User: A histidine on a helix of my target, an antibiotic biosynthesis monooxygenase from an Acidobacteriota bacterium, sits among the side chains of a nanobody binder. How do the two proteins meet?

Target: MKDEPNIARLWTGQTTHQEAEAYYRHVREKVIPKLKEIEGHKAAYVLCRPIGERIEFLVMTVWDSMTSIRKFAGAEAERAVVAPEAKAVLFSFDEFVRHYEILS

Starting nanobody: EVQLVESGGGVVQPGGSLRLSCVASRITFILLMVAWYRQTPGNQRDWLATIFSTGSTSYADSVKGRFTVSRDNAKNTVYLQMNSLRPEDTALYYCRDIARSYWGQGTLVTVSS

In silico complex, binder last:
Amino acid sequence: MKDEPNIARLWTGQTTHQEAEAYYRHVREKVIPKLKEIEGHKAAYVLCRPIGERIEFLVMTVWDSMTSIRKFAGAEAERAVVAPEAKAVLFSFDEFVRHYEILS
Amino acid sequence: EVQLVESGGGVVQPGGSLRLSCVASRITFILLMVAWYRQTPGNQRDWLATIFSTGSTSYADSVKGRFTVSRDNAKNTVYLQMNSLRPEDTALYYCRDIARSYWGQGTLVTVSS
């Protein structure tokens, strides 16, 4: 199975500065642990940068296949999975994600 | 166990200045994105300023031009320079790294004549 590349799944969302810690705590405590339970999940990276008066988070998860991603995201794999707890603290967010083949 | 520790508070006259410091209790924890907040009795904590490890900063409108957040990465320390202090700046001041879930005890700033 070395011949299939891993897949990166990228999602972005924004919070206010007031809500940024609550959002990251949700990701750290609820999202990442659930991902680790899914066979085929390889890694998660949570990146952030300032954008205007807000903070943008980029969540990049790495998977061994689209089949594994569908275990997490369901049949409409390009649709973002955003829990109600995250929606409560997000200012805005992607409704759809992008998937990339990892070449190196 | 890592906590952020605030210091530098005190009593100052209106128009005065204070510099607050924020450090991690363990040197192995590098501060990433640090924000300052303040709280008065009976109210929720208000965000004041944020600094990223890159040095980028953001400020709440209530403190722009009067407060400056800065960092010294070599000392793993974040500062809040507060100038032109007003009685309404009297509060308990806290810092927090986004990766940390705990609030420290804060440092009290009292502005009174």
């Amino acid at each position: 199975m070395k011949d299939e590349p891993n897949i990166a799944r990228l999602w972005t969302g924004q919070t206010t500065h007031q809500e940024a810690e609550a959002y990251y705590r949700h990701v750290r405590e609820k999202v990442i642990p659930k991902l680790k339970e899914i066979e085929g999940h390889k890694a998660a990276y949570v990146l952030c940068r300032p954008i205007g008066e807000r903070i943008e988070f980029l969540v990049m998860t790495v998977w061994d296949s689209m089949t594994s991603i569908r275990k997490f995201a369901g049949a409409e794999a390009e649709r973002a999975v955003v829990a109600p707890e995250a929606k409560a603290v997000l200012f805005s967010f992607d409704e759809f994600v992008r998937h990339y083949e990892i070449l190196s | 166990e890592v906590q952020l520790v605030e210091s530098g508070g005190g009593v100052v006259q209106p128009g005065g200045s204070l510099r607050l410091s924020c450090v991690a209790s363990r040197i192995t924890f590098i501060l990433l994105m640090v924000a300052w907040y303040r709280q008065t009795p009976g109210n929720q904590r208000d965000w004041l300023a944020t600094i990223f490890s890159t040095g980028s900063t953001s400020y709440a409108d209530s403190v722009k031009g009067r407060f400056t957040v800065s960092r010294d990465n070599a000392k793993n320390t974040v500062y809040l320079q507060m100038n032109s202090l007003r009685p309404e700046d009297t509060a308990l001041y806290y810092c927090r790294d986004i990766a940390r879930s705990y609030w420290g005890q804060g440092t009290l700033v009292t502005v009174s004549s």

Model: That is the target's H17, which hydrogen-bonds to binder T50 and lies against binder W47 and S58. Nearby, binder M33 and F52 cover a strand surface around target P50 and I55, while the binder's CDR3 loop meets the helical residues E21, Y24 and R28. All structures and binding outcomes here come from computation, not measurement. Each step edits the baseline, the best design so far.

User: What does F52L+R100G do? Binder F52 rests on target R49, P50 and I55, and R100 grazes target E21 and R28.

Model: It is predicted to strengthen binding and becomes the baseline. L52 keeps target R49 and P50 but loses I55, while binder Y37 and S58 gain hydrogen bonds to the target's backbone. Those bonds, or less positive charge near target R28, may help.

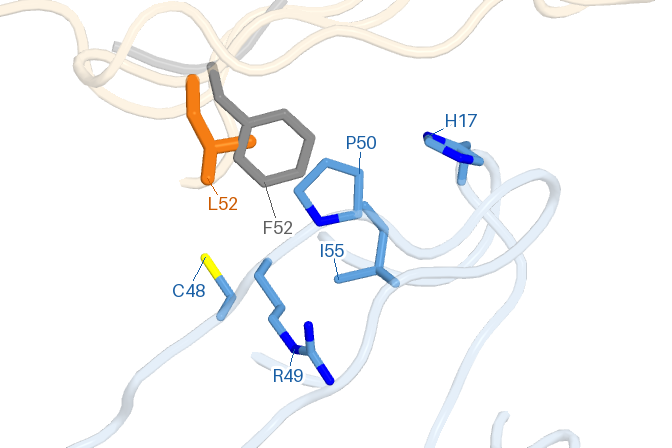
F52L beside target H17, R49, P50 and I55, with the old side chain gray, the new one orange and target residues blue. The close-ups each come from a single predicted structure, whose polar contacts are dashed; the text counts only contacts that most of the models share.

User: And T50H+S58H+R96Y? Binder T50 bonds to target H17, S58 to the backbone of target G52, and R96 forms a salt bridge with target E21.

Model: Computed binding goes down sharply, and the nanobody cannot be placed reliably. The larger rings may crowd the surface around target H17, but the cause is uncertain.

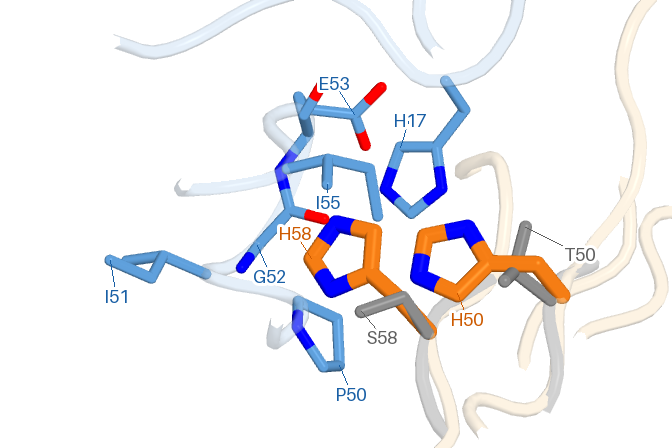
S58H and T50H, overlaid on the earlier pose, near target H17, P50 and G52.

User: What about Y59R+R96Y? Binder Y59 only brushes target E53, and R96 pairs with target E21.

Model: This is predicted to bind much worse. Y96 touches and hydrogen-bonds to target E21, R59 finds no lasting partner, and binder W47 stops packing against target Q18. Tyrosine may be a poor trade for the salt bridge, though Y59R could share the blame.

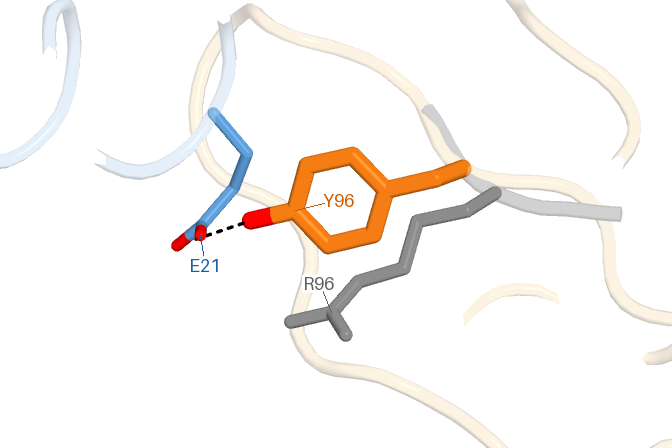
R96Y beside target E21.

User: How does S58Y+R96S+A99H fare? Binder S58 meets target P50 and G52, R96 has its salt bridge, and A99 skims target Y24 and R28.

Model: The modelled interface deteriorates greatly. The binder shifts, with Y58 against target H17 and G52 and H99 against target Y24. S96 has no stable contact, suggesting that serine is too short to reach target E21.

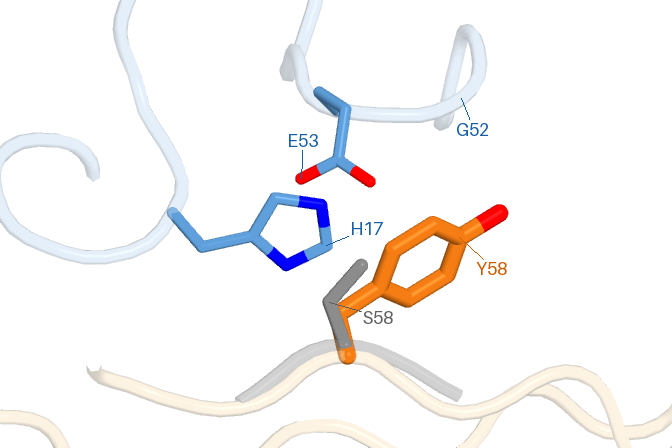
S58Y near target H17, G52 and E53, with the old binder overlaid on the new pose.

User: What follows from L52F+R96H+G100Q? Binder L52 lies on target R49 and P50, and G100 grazes target E21. R96 pairs with that glutamate but sits near target R25.

Model: Computed binding goes up, and all three edits enter the baseline. F52 regains target I55, binder H96 and W103 settle against target E21, and Q100 brushes target R28. Histidine may cover the glutamate without being repelled by target R25, although the restored phenylalanine could also contribute.

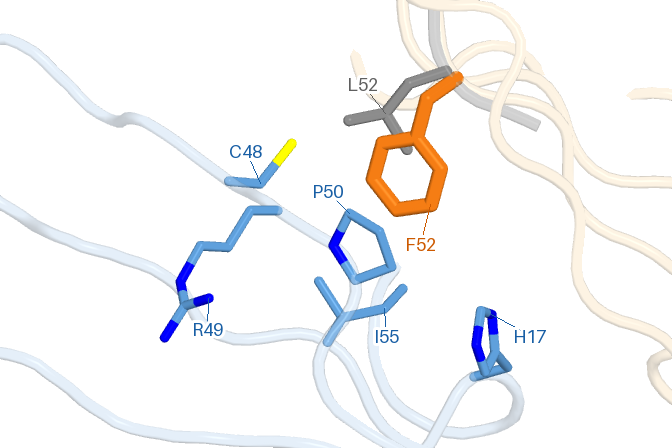
L52F among target H17, R49, P50 and I55.

User: And F52Y+I98L? Binder F52 spans target R49, P50 and I55, while I98 leans on target Y24.

Model: The pair is predicted to weaken binding greatly. Y52 hydrogen-bonds to target H17 but keeps only P50 of its former partners. L98 moves to target E21 and F57, and binder H96 loses its packing there. The new bond probably cannot repay the lost fit.

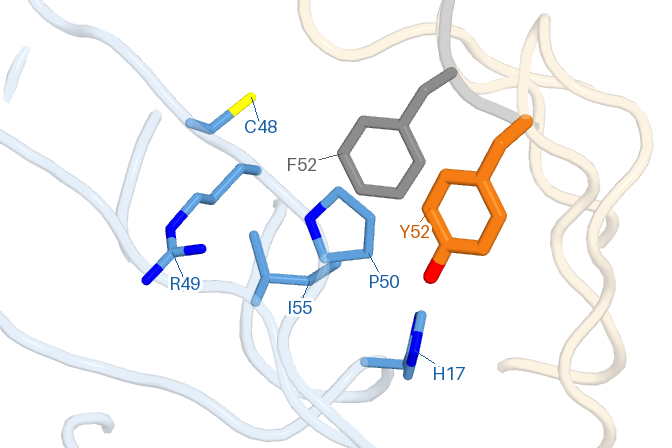
F52Y among target H17, R49, P50 and I55.

User: What about T50N+F52H+S56D? Binder T50 both bonds to and presses against target H17, F52 covers the strand surface, and S56 grazes target P50.

Model: It is predicted to bind worse. N50 keeps the hydrogen bond without the packing, and H52 and D56 rest only on target P50. These polar replacements seem to bury the surface less well.

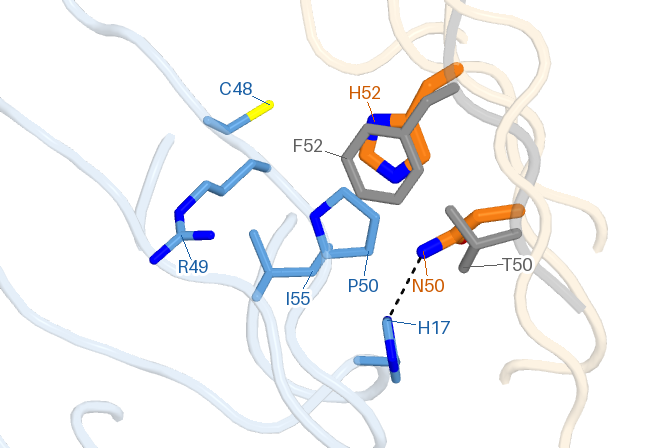
F52H and T50N near target H17, P50 and I55.

User: Suppose those same residues, facing target H17 and the strands, take T50I+F52N+S56M?

Model: Computed binding falls steeply. In a shifted pose, I50 touches target H17, P50 and I55, while N52 and M56 scarcely reach P50. Isoleucine has no hydroxyl for the hydrogen bond and asparagine has no ring, and either loss may matter.

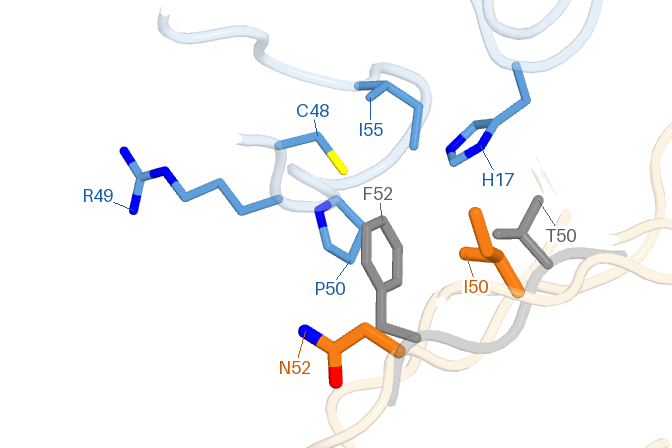
F52N and T50I near target H17, P50 and I55.

User: And T50V+F52L+S101G? Binder T50 and F52 hold target H17 and the strands, and S101 lightly touches target R28.

Model: The modelled interface deteriorates badly. V50 meets target H17 and P50 without a hydrogen bond, L52 keeps only target P50, and binder W47 lets go of target Q18. Since F52L appeared in an earlier gain, I suspect the missing threonine hydroxyl, though it is not tested alone.

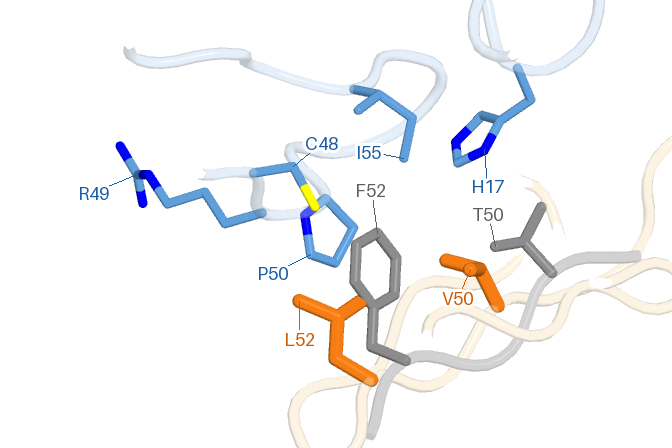
F52L and T50V near target H17, P50 and I55.

User: What does S58I+A99S+S101R do? Binder S58 lies against target H17, while A99 and S101 both skim target R28.

Model: It is predicted to bind far worse. I58 contacts target H17 and E53, S99 changes little, and binder F52 loses target R49. R101 puts a positive charge beside target R28, so repulsion plausibly contributes.

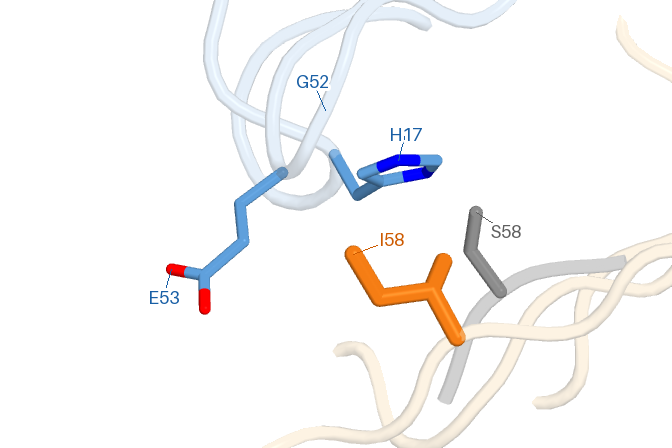
S58I beside target H17, G52 and E53.

User: How about T50I+S56E+S101N? Binder T50 bonds to target H17, and the two serines just reach target P50 and R28.

Model: Computed binding drops sharply, with no dependable pose to inspect. That fits a need for the threonine's hydrogen bond without proving it.

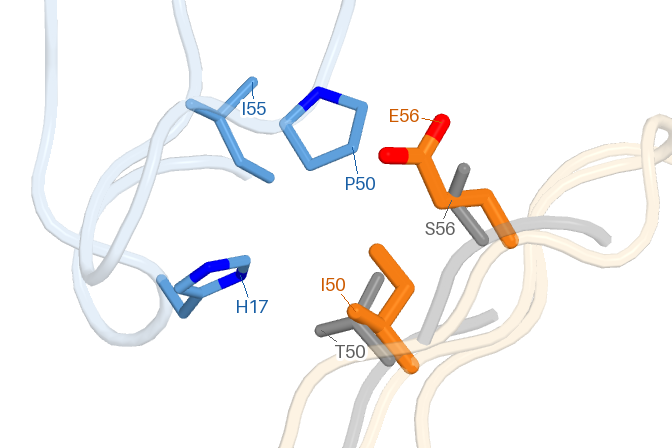
T50I and S56E near target H17, P50 and I55.

User: And I30R+M33L+S101L? Binder I30 has no regular partner, M33 rests on target I55, and S101 grazes target R28.

Model: Predicted binding is essentially unchanged, so the baseline stays. R30 remains free, L33 only brushes target C48 and I55, and L101 lies along target R28. A loss at 33 may cancel a gain at 101.

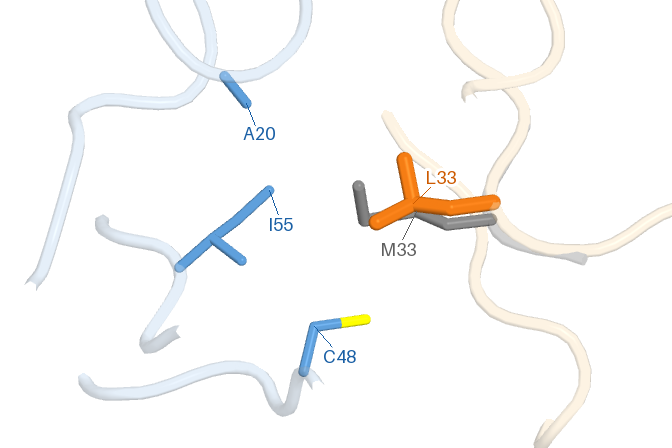
M33L near target A20, C48 and I55.

User: What of M33F+F52Y+I98D? Binder M33 and F52 share target I55, and I98 touches target Y24.

Model: This step is predicted to weaken binding severely, and no trustworthy pose emerges. Extra bulk over the strands could clash, and burying aspartate against a tyrosine ring could be costly.

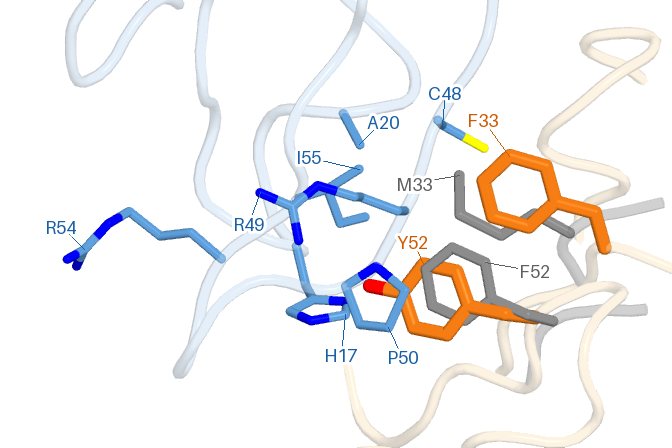
F52Y and M33F, overlaid on the earlier pose, near target C48, R49, P50 and I55.

User: And S56R+S58R+I98M? Binder S56 skims target P50, S58 meets target H17, and I98 meets target Y24.

Model: Computed binding goes down a long way. R58 gains a salt bridge to target E53 and a bond to the G52 backbone, and M98 spreads over target A20, E21, Y24 and F57. Binder F52 trades target R49 for H17. These contacts do not readily explain the drop.

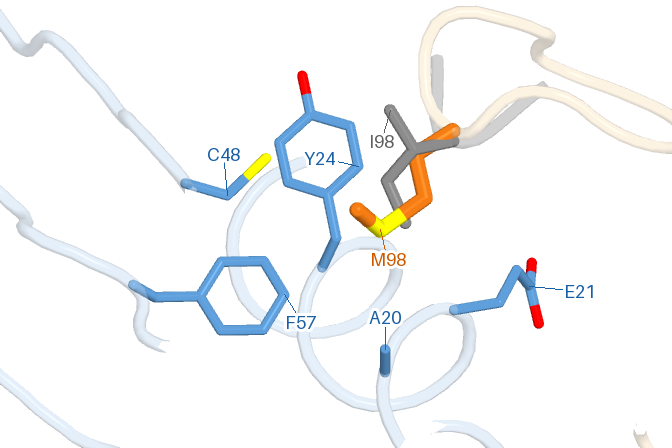
I98M among target A20, E21, Y24 and F57.

User: What happens with F52D+I98H+Q100G? Binder F52 covers the strands, I98 leans on target Y24, and Q100 brushes target R28.

Model: The modelled interface deteriorates markedly. The binder moves, leaving D52 on target P50 alone, H98 on target A20 and G100 without a partner. Losing hydrophobic cover on both strands and helix is a likely cause.

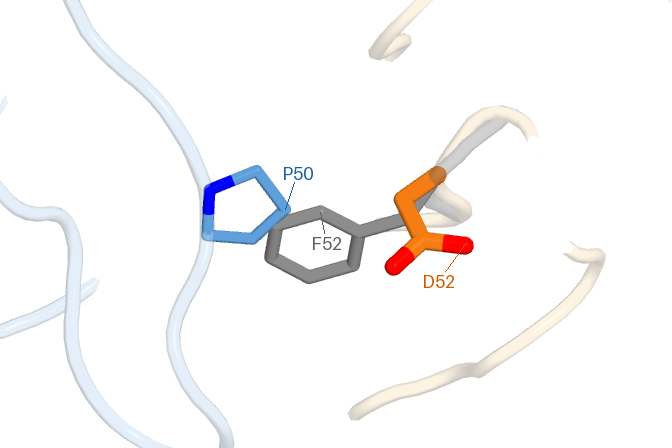
F52D beside target P50, with the old binder overlaid on the new pose.

User: How does S56F+I98V+S101R compare? Binder I98 rests on target Y24, and the serines graze target P50 and R28.

Model: It is predicted to bind much worse. F56 lies on target P50, V98 keeps target Y24, and R101 skims target R28 and E29. The contacts offer no clear reason, though arginine may again be unwelcome near target R28.

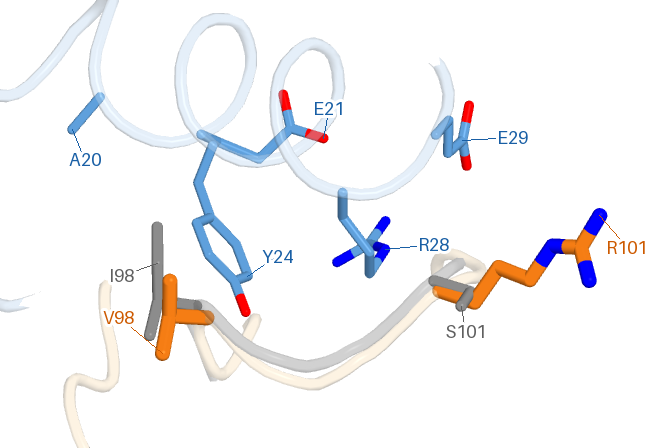
I98V and S101R near target Y24, R28 and E29.

User: And T54S+Q100R+S101G? Binder T54 makes no lasting contact, while Q100 and S101 just reach target R28.

Model: Computed binding goes down. S54 and R100 have no stable partners, and G101 grazes target E21. Binder H96 gains a hydrogen bond to that glutamate, but I98 leaves target Y24 for A20, and W47 loses its backbone bond to target Q18. The harm may therefore be indirect.

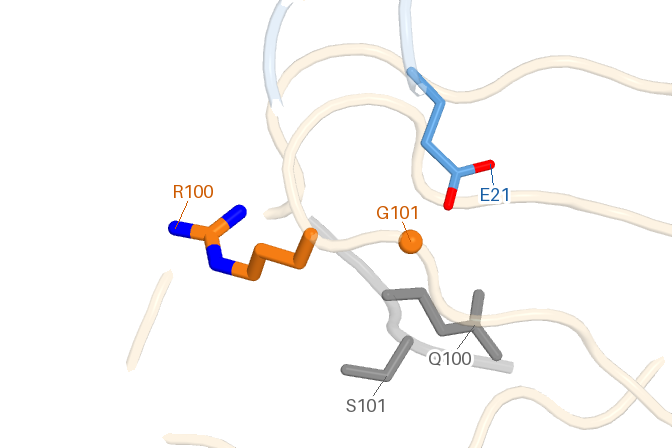
S101G and Q100R near target E21, with the old binder overlaid on the new pose.

User: What about H96T+I98S? Binder H96 and I98 sit against target E21 and Y24, respectively.

Model: The edits are predicted to weaken binding drastically, leaving the nanobody's placement uncertain. Both side chains shrink, probably removing much of CDR3's support on the helix.

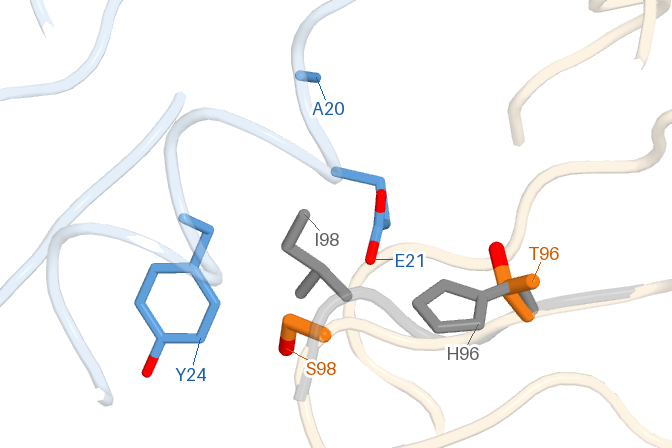
I98S and H96T, overlaid on the earlier pose, near target A20, E21 and Y24.

User: And F29S+A99R+S101L? Binder F29 has no regular partner, A99 brushes target Y24 and R28, and S101 brushes that same arginine.

Model: The modelled interface improves, and this becomes the baseline. S29 stays clear, R99 touches as lightly as alanine, and L101 lies against target R28. Leucine may suit the hydrocarbon stretch of that arginine, but S101L also appeared in a neutral step, so its share is uncertain.

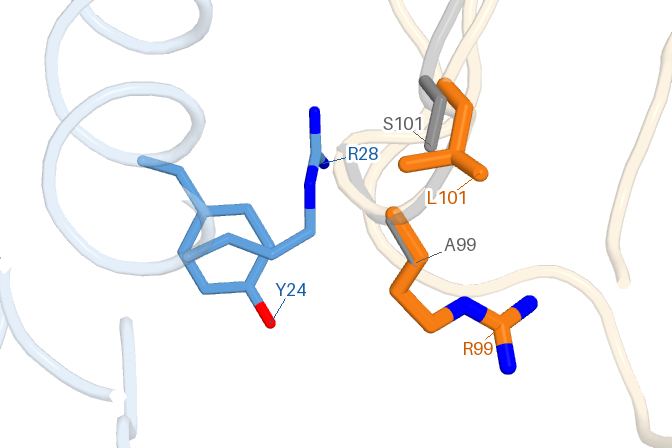
A99R and S101L beside target Y24 and R28.

User: Which design is best overall?

Model: This baseline, which differs from the start by F29S+R96H+A99R+R100Q+S101L. It is predicted to bind far better than the starting nanobody, with a confidently modelled interface.

Final design: EVQLVESGGGVVQPGGSLRLSCVASRITSILLMVAWYRQTPGNQRDWLATIFSTGSTSYADSVKGRFTVSRDNAKNTVYLQMNSLRPEDTALYYCHDIRQLYWGQGTLVTVSS

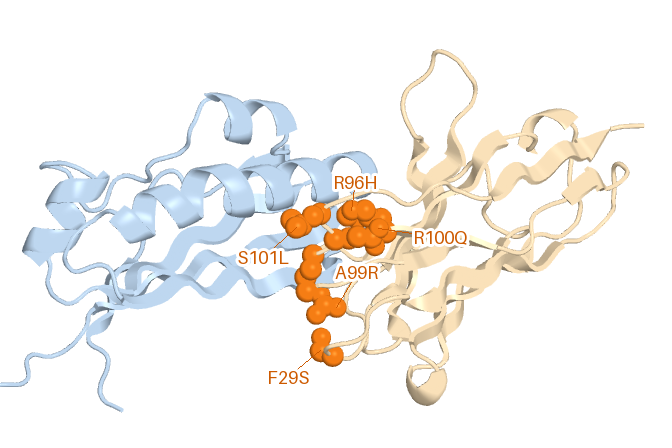
The whole final complex, with the target pale blue, the binder pale orange and side chains that differ from the start as orange spheres.

User: So what does this target want from a binder?

Model: The predictions favor threonine at binder position 50, offering both a hydroxyl and close packing to target H17, flanked by binder W47 and a small S58. The backbones of binder R45 and W47 hold target Q18. On the strands, hydrophobic cover is favored: binder M33 on target I55, and F52 across target C48, R49, P50 and I55, with leucine at 52 workable in one setting.

Along the helix, they favor binder H96 and W103 against target E21, I98 against target Y24, and probably L101 against target R28.

Because the edits come in groups, the cautions are inferences. The predictions argue against replacing binder T50 or I98, polar residues at 52, bulk at 58, tyrosine or small residues at 96, and arginine at 101. An added hydrogen bond or salt bridge does not guarantee better computed binding.